# Designing a minibinder against an Enterococcus thioesterase family protein

The site on this Enterococcus thioesterase family protein posed a mixed chemical problem. An exposed strand edge offered backbone groups that needed hydrogen-bond partners, while the neighbouring helices presented nonpolar patches interspersed with charged and polar side chains. A binder had to complement both surfaces with a single fold.

Target sequence: MRQKQFTVTKDLTAEKMGSGGLAVLATPAVVQMVENTCFEYLQEKQLDSTKTTVGVKFELVHLKPSKIGATITVEVDIELSQSGKTLFLFQCYEGNVVIAKGKHQRVEVKTADFLNQL

Starting binder, 73 residues: DEEKAKFEVKFHIKYEENGIKREIIINELTEKELSKKEVLEFIKGIAQEIRNFFKKNGLPILSLFREKEKRKQ

Modelled complex:
């Protein structure tokens, strides 16, 4: 299990219907926060500097908006890890309120092979 | 004529980048009751923020790889 905190900055927001005209944390930014947390968790455990992971599936329920300045805690847990594939369960909190949850799958790749497709 | 309800709105995005197939499933739950007109604006807003975010930041995690490692000079 790994946690990481993020502050909702203006560049992570979008105006949504029902927000009273206020910019709130964009749903794709939640995807970015969770992927970053999962990525870092796997890289910290990776002993082979020629390898990285890439996200292949992301499933999210975004439950509640968050305002600029809010602190979001991303909590990720490895549900299954096998053959270079890792399935994460995640929850995101603002205070003690769950604002998003879901699953994320990452696969291990050789960094050079991935970048050679440029 | 403005009946309101709570909605669950689901976006399912499939794409391929750099030979890797990716899939993103987003469920947005409206906590407030919305009219039909309001839910349409809600859907448009989410679609626009998805488009704008990917345009600005690239795809999640793959944007870390857009800074090319130079293989040839």
């Amino acid at each position: 299990m790994r946690q990481k905190q993020f502050t909702v900055t203006k560049d992570l927001t979008a105006e949504k219907m029902g927000s009273g005209g206020l910019a709130v944390l964009a749903t794709p930014a939640v995807v970015q926060m969770v992927e970053n947390t999962c990525f870092e968790y796997l890289q910290e455990k990776q002993l082979d500097s020629t390898k990285t992971t890439v996200g292949v599936k992301f499933e999210l329920v975004h439950l509640k908006p968050s305002k600029i300045g809010a602190t979001i805690t991303v909590e990720v847990d490895i549900e299954l890890s096998q053959s270079g594939k890792t399935l994460f369960l995640f929850q995101c909190y603002e205070g003690n309120v769950v604002i998003a949850k879901g699953k994320h799958q990452r696969v291990e790749v050789k960094t050079a092979d991935f970048l050679n497709q440029l | 004529d403005e009946e309101k309800a709570k909605f669950e709105v689901k976006f399912h995005i499939k794409y391929e980048e750099n030979g890797i197939k990716r899939e993103i499933i987003i469920n947005e739950l409206t906590e407030k009751e919305l009219s039909k007109k309001e839910v349409l604006e809600f859907i448009k807003g989410i679609a626009q923020e998805i488009r704008n975010f990917f345009k600005k930041n690239g795809l999640p995690i793959l944007s870390l790889f857009r800074e090319k490692e130079k293989r040839k000079q």

In the starting design, the binder's second strand ran along that edge, with E23, I25 and N27 making backbone hydrogen bonds to target V56, F58, L60 and H62. The binder's helix set E49 and F53 against the patch around target P28.

Nothing was measured at the bench: all structures were predicted, and each effect was judged from the computed interface. Each mutant was compared with the parent sequence, meaning the best design up to that point. Residues belong to the binder unless marked as the target's.

## 1. F42->L

The modelled interaction was essentially unchanged by F42->L. On the helix, phenylalanine had rested against target M17, whereas the smaller leucine found no lasting partner. That aromatic contact therefore seemed dispensable, although the parent sequence was kept.

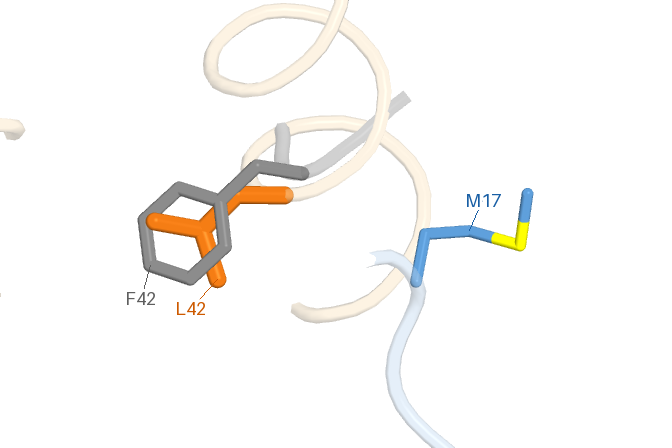
F42->L beside target M17, with the old side chain in gray, the new one in orange and target residues in blue. Throughout, dashed lines are the polar contacts of just the one model drawn; only those that persist from model to model count as bonds in the text.

## 2. G45->N

G45->N made the modelled interaction stronger and was carried forward. Neither residue at this helix position touched the target consistently. Elsewhere, I26 gained contact with target L60, while E28 lost its salt bridge to target K16. These shifts did not clearly explain the gain, though replacing a flexible glycine may have steadied the helix.

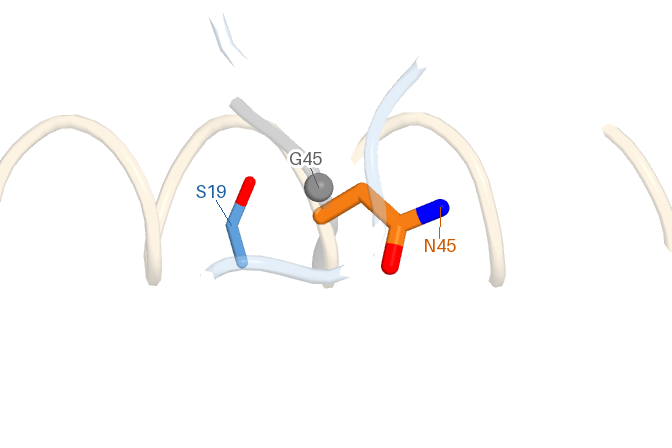
G45->N near target S19.

## 3. R22->M/I26->E/Q48->H/E49->R

With R22->M/I26->E/Q48->H/E49->R, the modelled interaction became much weaker, and the binder could not be placed reliably. The substitutions removed the arginine that had paired with target E35, put a charge where I26 had met target T27 and L60, and reversed the charge beside target A14. Any of these could have contributed.

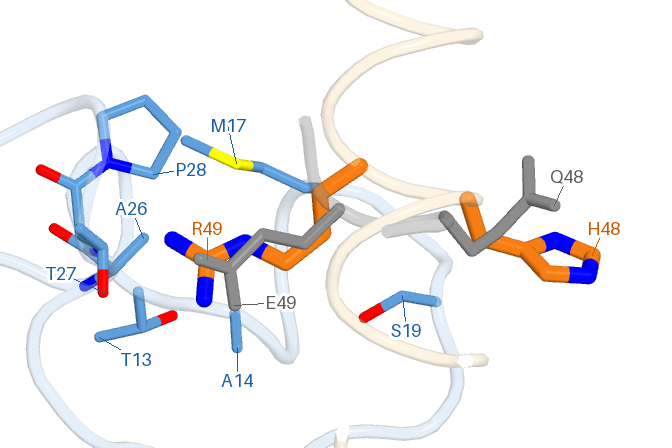
E49->R and Q48->H laid onto the parent's pose, near target A14, S19 and P28.

## 4. E31->L

E31->L left the modelled interaction about level and was not adopted. The loop glutamate had formed a salt bridge with target K64, which leucine only grazed. A new salt bridge between E2 and target K101 may have offset the loss.

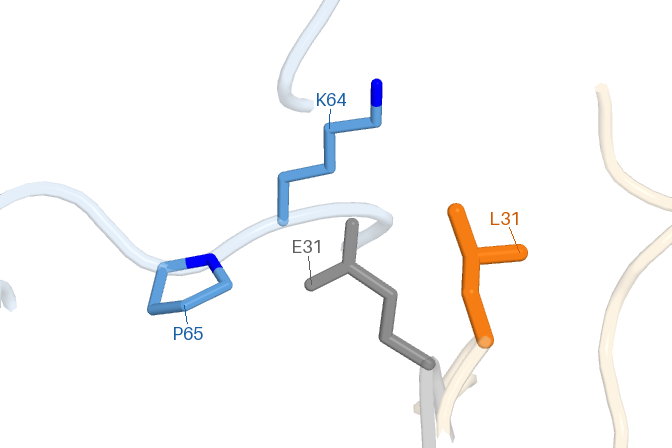
E31->L beside target K64 and P65.

## 5. I24->P

The modelled interaction weakened sharply with I24->P, and no dependable bound arrangement emerged. Isoleucine had lain against target F58, between two residues that hydrogen-bonded to the target's edge. Proline lacks an amide hydrogen and restricts the backbone, so it probably distorted the pairing strand.

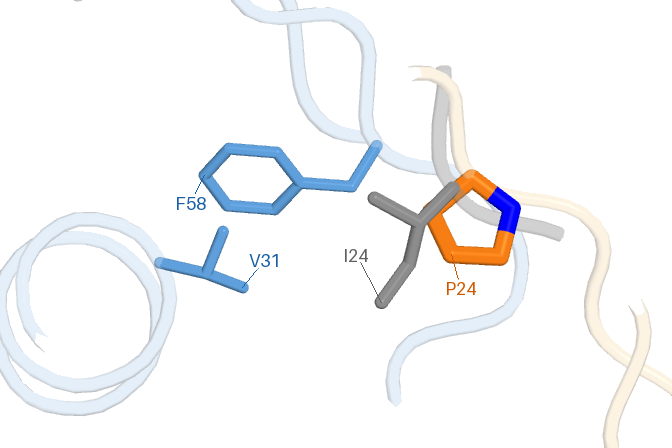
I24->P laid onto the parent's pose, with target V31 and F58.

## 6. E49->L

E49->L also gave a far weaker modelled interaction, leaving the binder's position uncertain. The glutamate had touched target A14 in the parent sequence, and in the starting design had also reached target K16 and the backbone of target T27. Leucine can make neither polar link, which suggested that nonpolar bulk was not enough here.

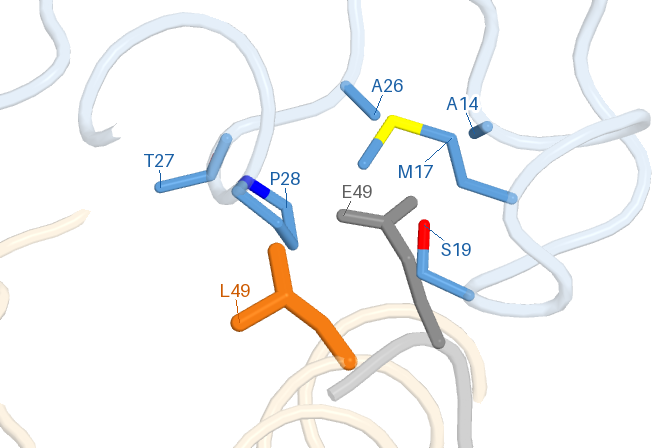
E49->L among target A14, M17, T27 and P28.

## 7. I20->M/E28->D/Q48->G/F53->H

The mutant I20->M/E28->D/Q48->G/F53->H had a much weaker modelled interaction and no trustworthy placement. I20 had covered target V54 and F114, and F53 had covered target M17, P28 and Q32. Disturbing those patches was a plausible cause, as were shortening the acid that hydrogen-bonded to target T27 and H62 and putting glycine in the helix.

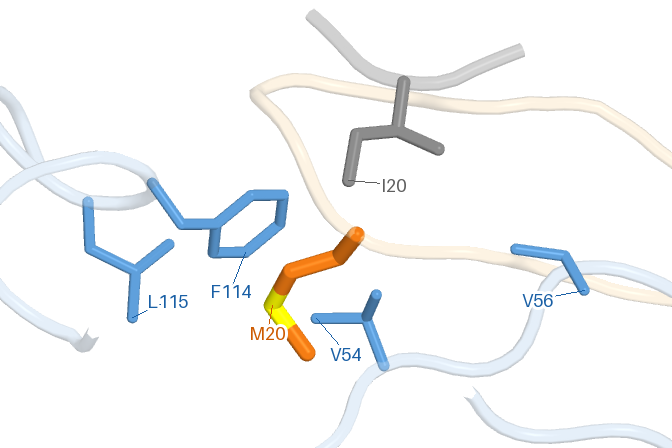
I20->M laid onto the parent's pose, near target V54 and F114.

## 8. N18->H/E23->R/I26->T/L29->Q

N18->H/E23->R/I26->T/L29->Q greatly weakened the modelled interaction, and its contacts could not be assigned. Polar side chains replaced I26, which had touched target T27 and L60, and L29, which had touched target V61 and L63. Arginine at 23 may also have been repelled by nearby target K57.

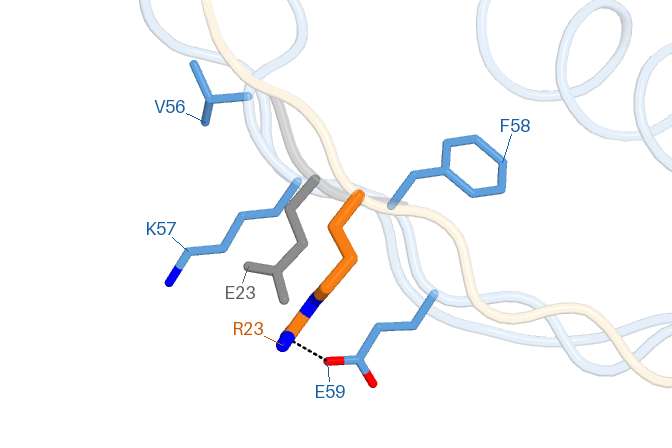
E23->R alongside target V56, K57, F58 and E59.

## 9. R22->K/I24->L/E28->I/L29->P

The modelled interaction became much stronger with R22->K/I24->L/E28->I/L29->P, and this mutant became the parent sequence. L24 reached target V31 as well as F58. K22 lost the salt bridge to target E35, but kept the hydrogen bond to the backbone of target G55 and added contact with target V56.

I28 gave up the hydrogen bonds to target T27 and H62, while P29, just beyond the paired stretch, stayed against target V61 and L63. Better nonpolar fit may have outweighed the lost polar links, but no substitution was tested alone.

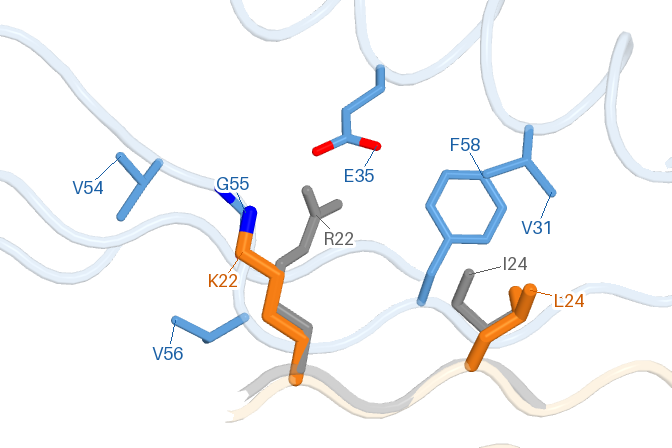
R22->K and I24->L with target V31, E35, G55 and F58.

## 10. N18->V/K22->L/P29->N/N52->W

After N18->V/K22->L/P29->N/N52->W, the modelled interaction was far weaker and the complex poorly defined. K22 and N52 had hydrogen-bonded to the backbone of target G55 and M17, respectively. Leucine could not supply such a bond, and tryptophan may have been too bulky, although the other two substitutions could also have mattered.

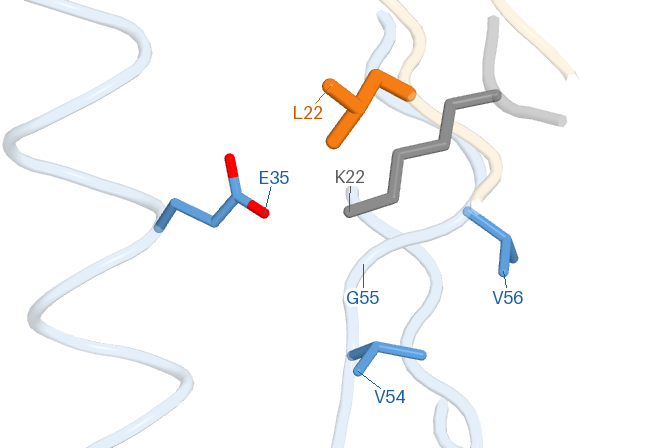
K22->L laid onto the parent's pose, near target E35, G55 and V56.

## 11. I20->K/E49->Q/N52->D/F53->W

I20->K/E49->Q/N52->D/F53->W weakened the modelled interaction substantially. K20 left the nonpolar patch at target V54 and F114, Q49 lost target A26 and P28, and D52 lost the hydrogen bond to the backbone of target M17. W53 exchanged target M17 for target L12 and A29, which apparently did not compensate.

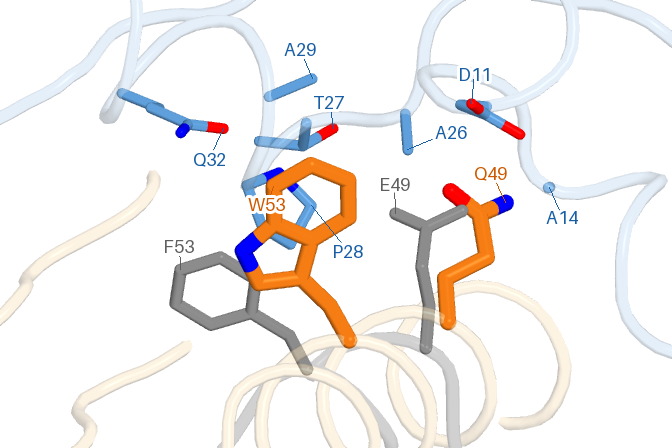
F53->W and E49->Q with target A14, P28, A29 and Q32.

## 12. I20->W/E23->V/N27->M/I28->Y

A much weaker modelled interaction followed I20->W/E23->V/N27->M/I28->Y. Yet the strand pairing survived, W20 still covered target V54 and F114, and Y28 gained a hydrogen bond to target T27. Position 23 lost target K57 and F53 lost target Q32, but these modest changes hardly explained so large a drop.

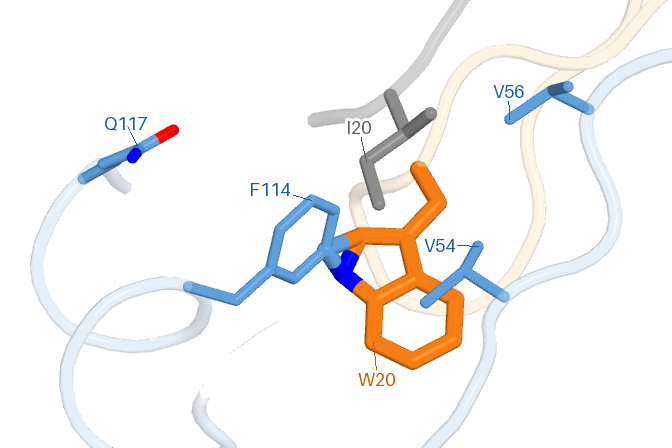
I20->W beside target V54, V56, F114 and Q117.

## 13. N18->F/E31->D/L62->K/K68->F

N18->F/E31->D/L62->K/K68->F made no appreciable difference to the modelled interaction, so the parent sequence stayed. In the loops, F18 met target F114 and L118 as asparagine had, and D31 preserved the salt bridge to target K64. Positions 62 and 68, on the third strand, had no persistent target contact before or after.

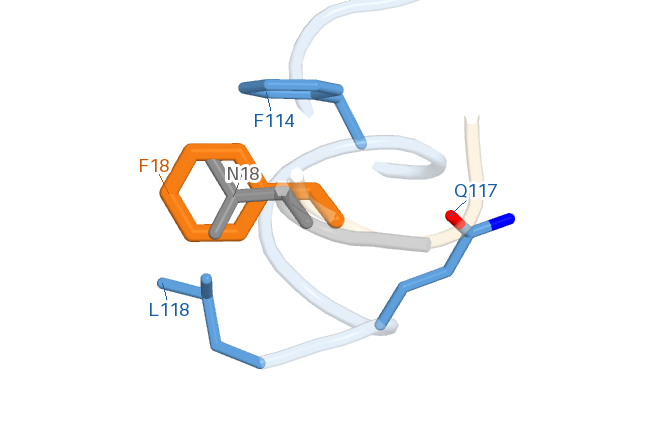
N18->F with target F114, Q117 and L118.

## 14. I20->Y/L24->V/I28->A/Q48->E

With I20->Y/L24->V/I28->A/Q48->E, the modelled interaction grew far weaker. Y20 kept target V54 but traded target F114 for V109, and the shorter V24 no longer reached target V31. N18 and P29 also lost target L118 and L63, respectively, suggesting looser packing along the whole strand.

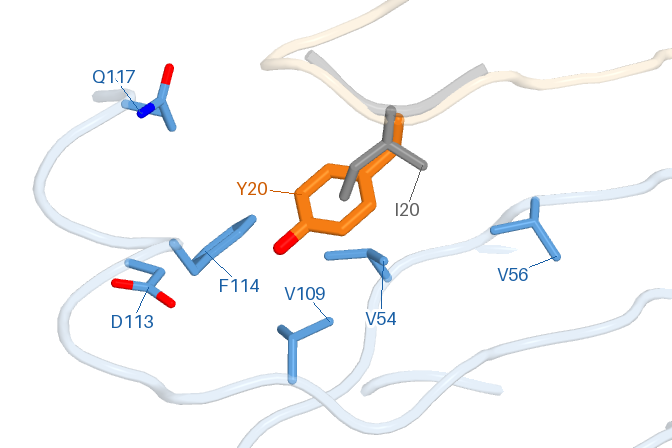
I20->Y near target V54, V109 and F114.

## 15. E23->M/I25->V/N27->H/E49->Q

E23->M/I25->V/N27->H/E49->Q made the modelled interaction weaker. The backbone pairing held, and H27 added a hydrogen bond to target E59. However, M23 lost target K57, and Q49 again lost target A26 and P28. Removing either glutamate may have been costly, though this mutant could not separate the effects.

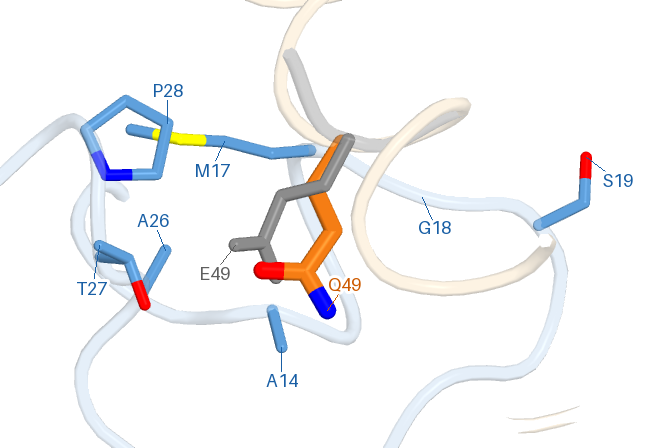
E49->Q among target A14, A26, T27 and P28.

## 16. L24->F/N27->H/I28->L/P29->I

The modelled interaction was much weaker for L24->F/N27->H/I28->L/P29->I, with no reliable docking. L24 had fitted against target V31 and F58, where phenylalanine may have been too large. Replacing P29, beside target V61 and L63, could also have loosened the end of the strand.

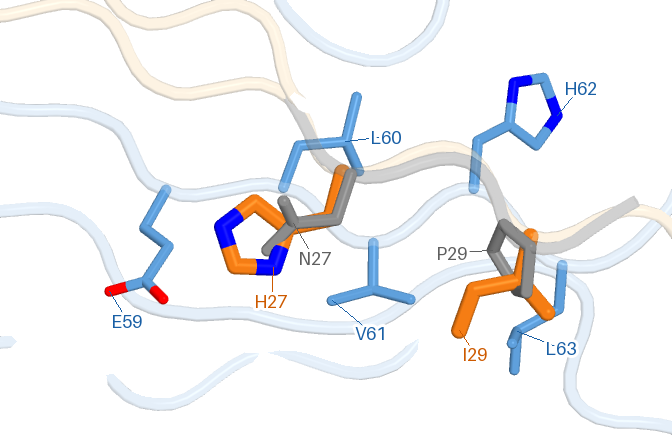
N27->H and P29->I along target E59, V61, H62 and L63.

## 17. I25->Y/I26->S/I50->L/F53->V

I25->Y/I26->S/I50->L/F53->V severely weakened the modelled interaction, leaving the bound geometry unresolved. Serine and valine offered less nonpolar surface where I26 had met target T27 and F53 had spanned target M17, P28 and Q32. That loss was one possible cause, and the added bulk of Y25 beside target E59 was another.

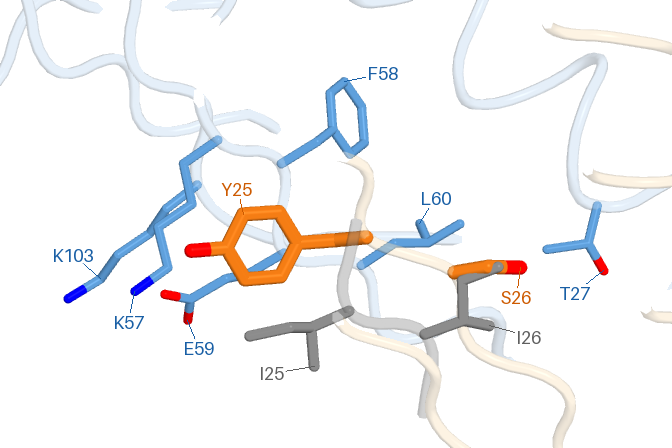
I25->Y and I26->S laid onto the parent's pose, near target T27, E59 and L60.

## 18. E16->L/E31->L/I46->K/K70->R

E16->L/E31->L/I46->K/K70->R strengthened the modelled interaction, and all four substitutions were kept. From the helix, K46 hydrogen-bonded to target T27, whereas isoleucine had made no lasting contact. L31 exchanged the salt bridge to target K64 for packing against target P65, while positions 16 and 70 stayed off the interface.

Elsewhere, K22 gained a salt bridge to target E35, and N57 a hydrogen bond to target Q32. Because E31->L alone had been neutral in an earlier parent sequence, K46 was a plausible contributor, but its effect was not isolated.

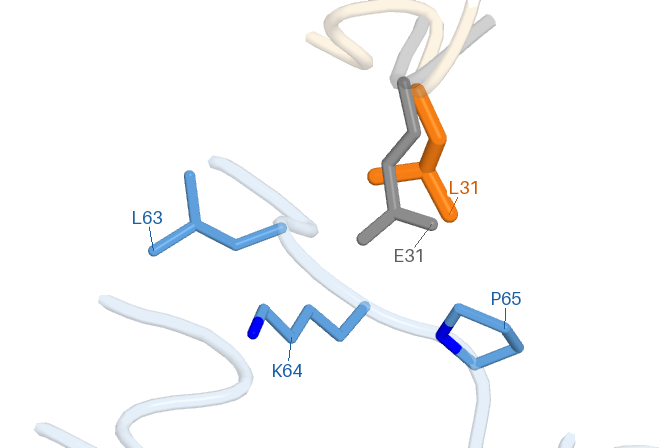
E31->L beside target L63, K64 and P65.

## The resulting design

Mutant 18 was the best overall, with a confidently predicted interface and a modelled interaction far stronger than at the start. It combined the substitutions of mutants 2, 9 and 18.

Final binder: DEEKAKFEVKFHIKYLENGIKKELIINIPTLKELSKKEVLEFIKNKAQEIRNFFKKNGLPILSLFREKERRKQ

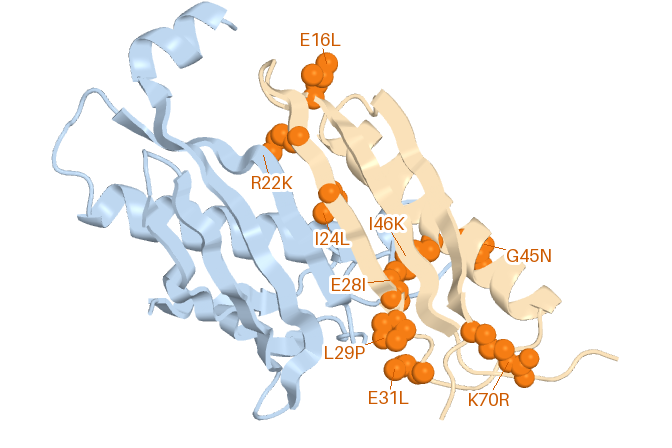
The final complex, with the target in pale blue, the binder in pale orange and side chains that differ from the start as orange spheres.

## What the predictions favored

The predictions favored an unbroken strand pairing through positions 23, 25 and 27 with target V56, F58, L60 and H62. Pairing alone was insufficient, since several mutants kept it and still fared worse. The best design supported it with isoleucine at 20 against target F114, lysine at 22 near target E35, leucine at 24 against target V31 and F58, and isoleucine at 26 against target T27.

On the helix, the favored set was glutamate at 49 and phenylalanine at 53 around target P28, with hydrogen-bond donors at 46 and 52 for target T27 and the backbone of target M17. Positions 31 and 42 tolerated the changes tried.

The clearest things to avoid, each tested alone, were proline at 24 within the paired strand and leucine in place of E49. Combined substitutions argued more tentatively against any other replacement of E49, against replacing I20 or F53, against polar residues at 26, and against valine or phenylalanine at 24.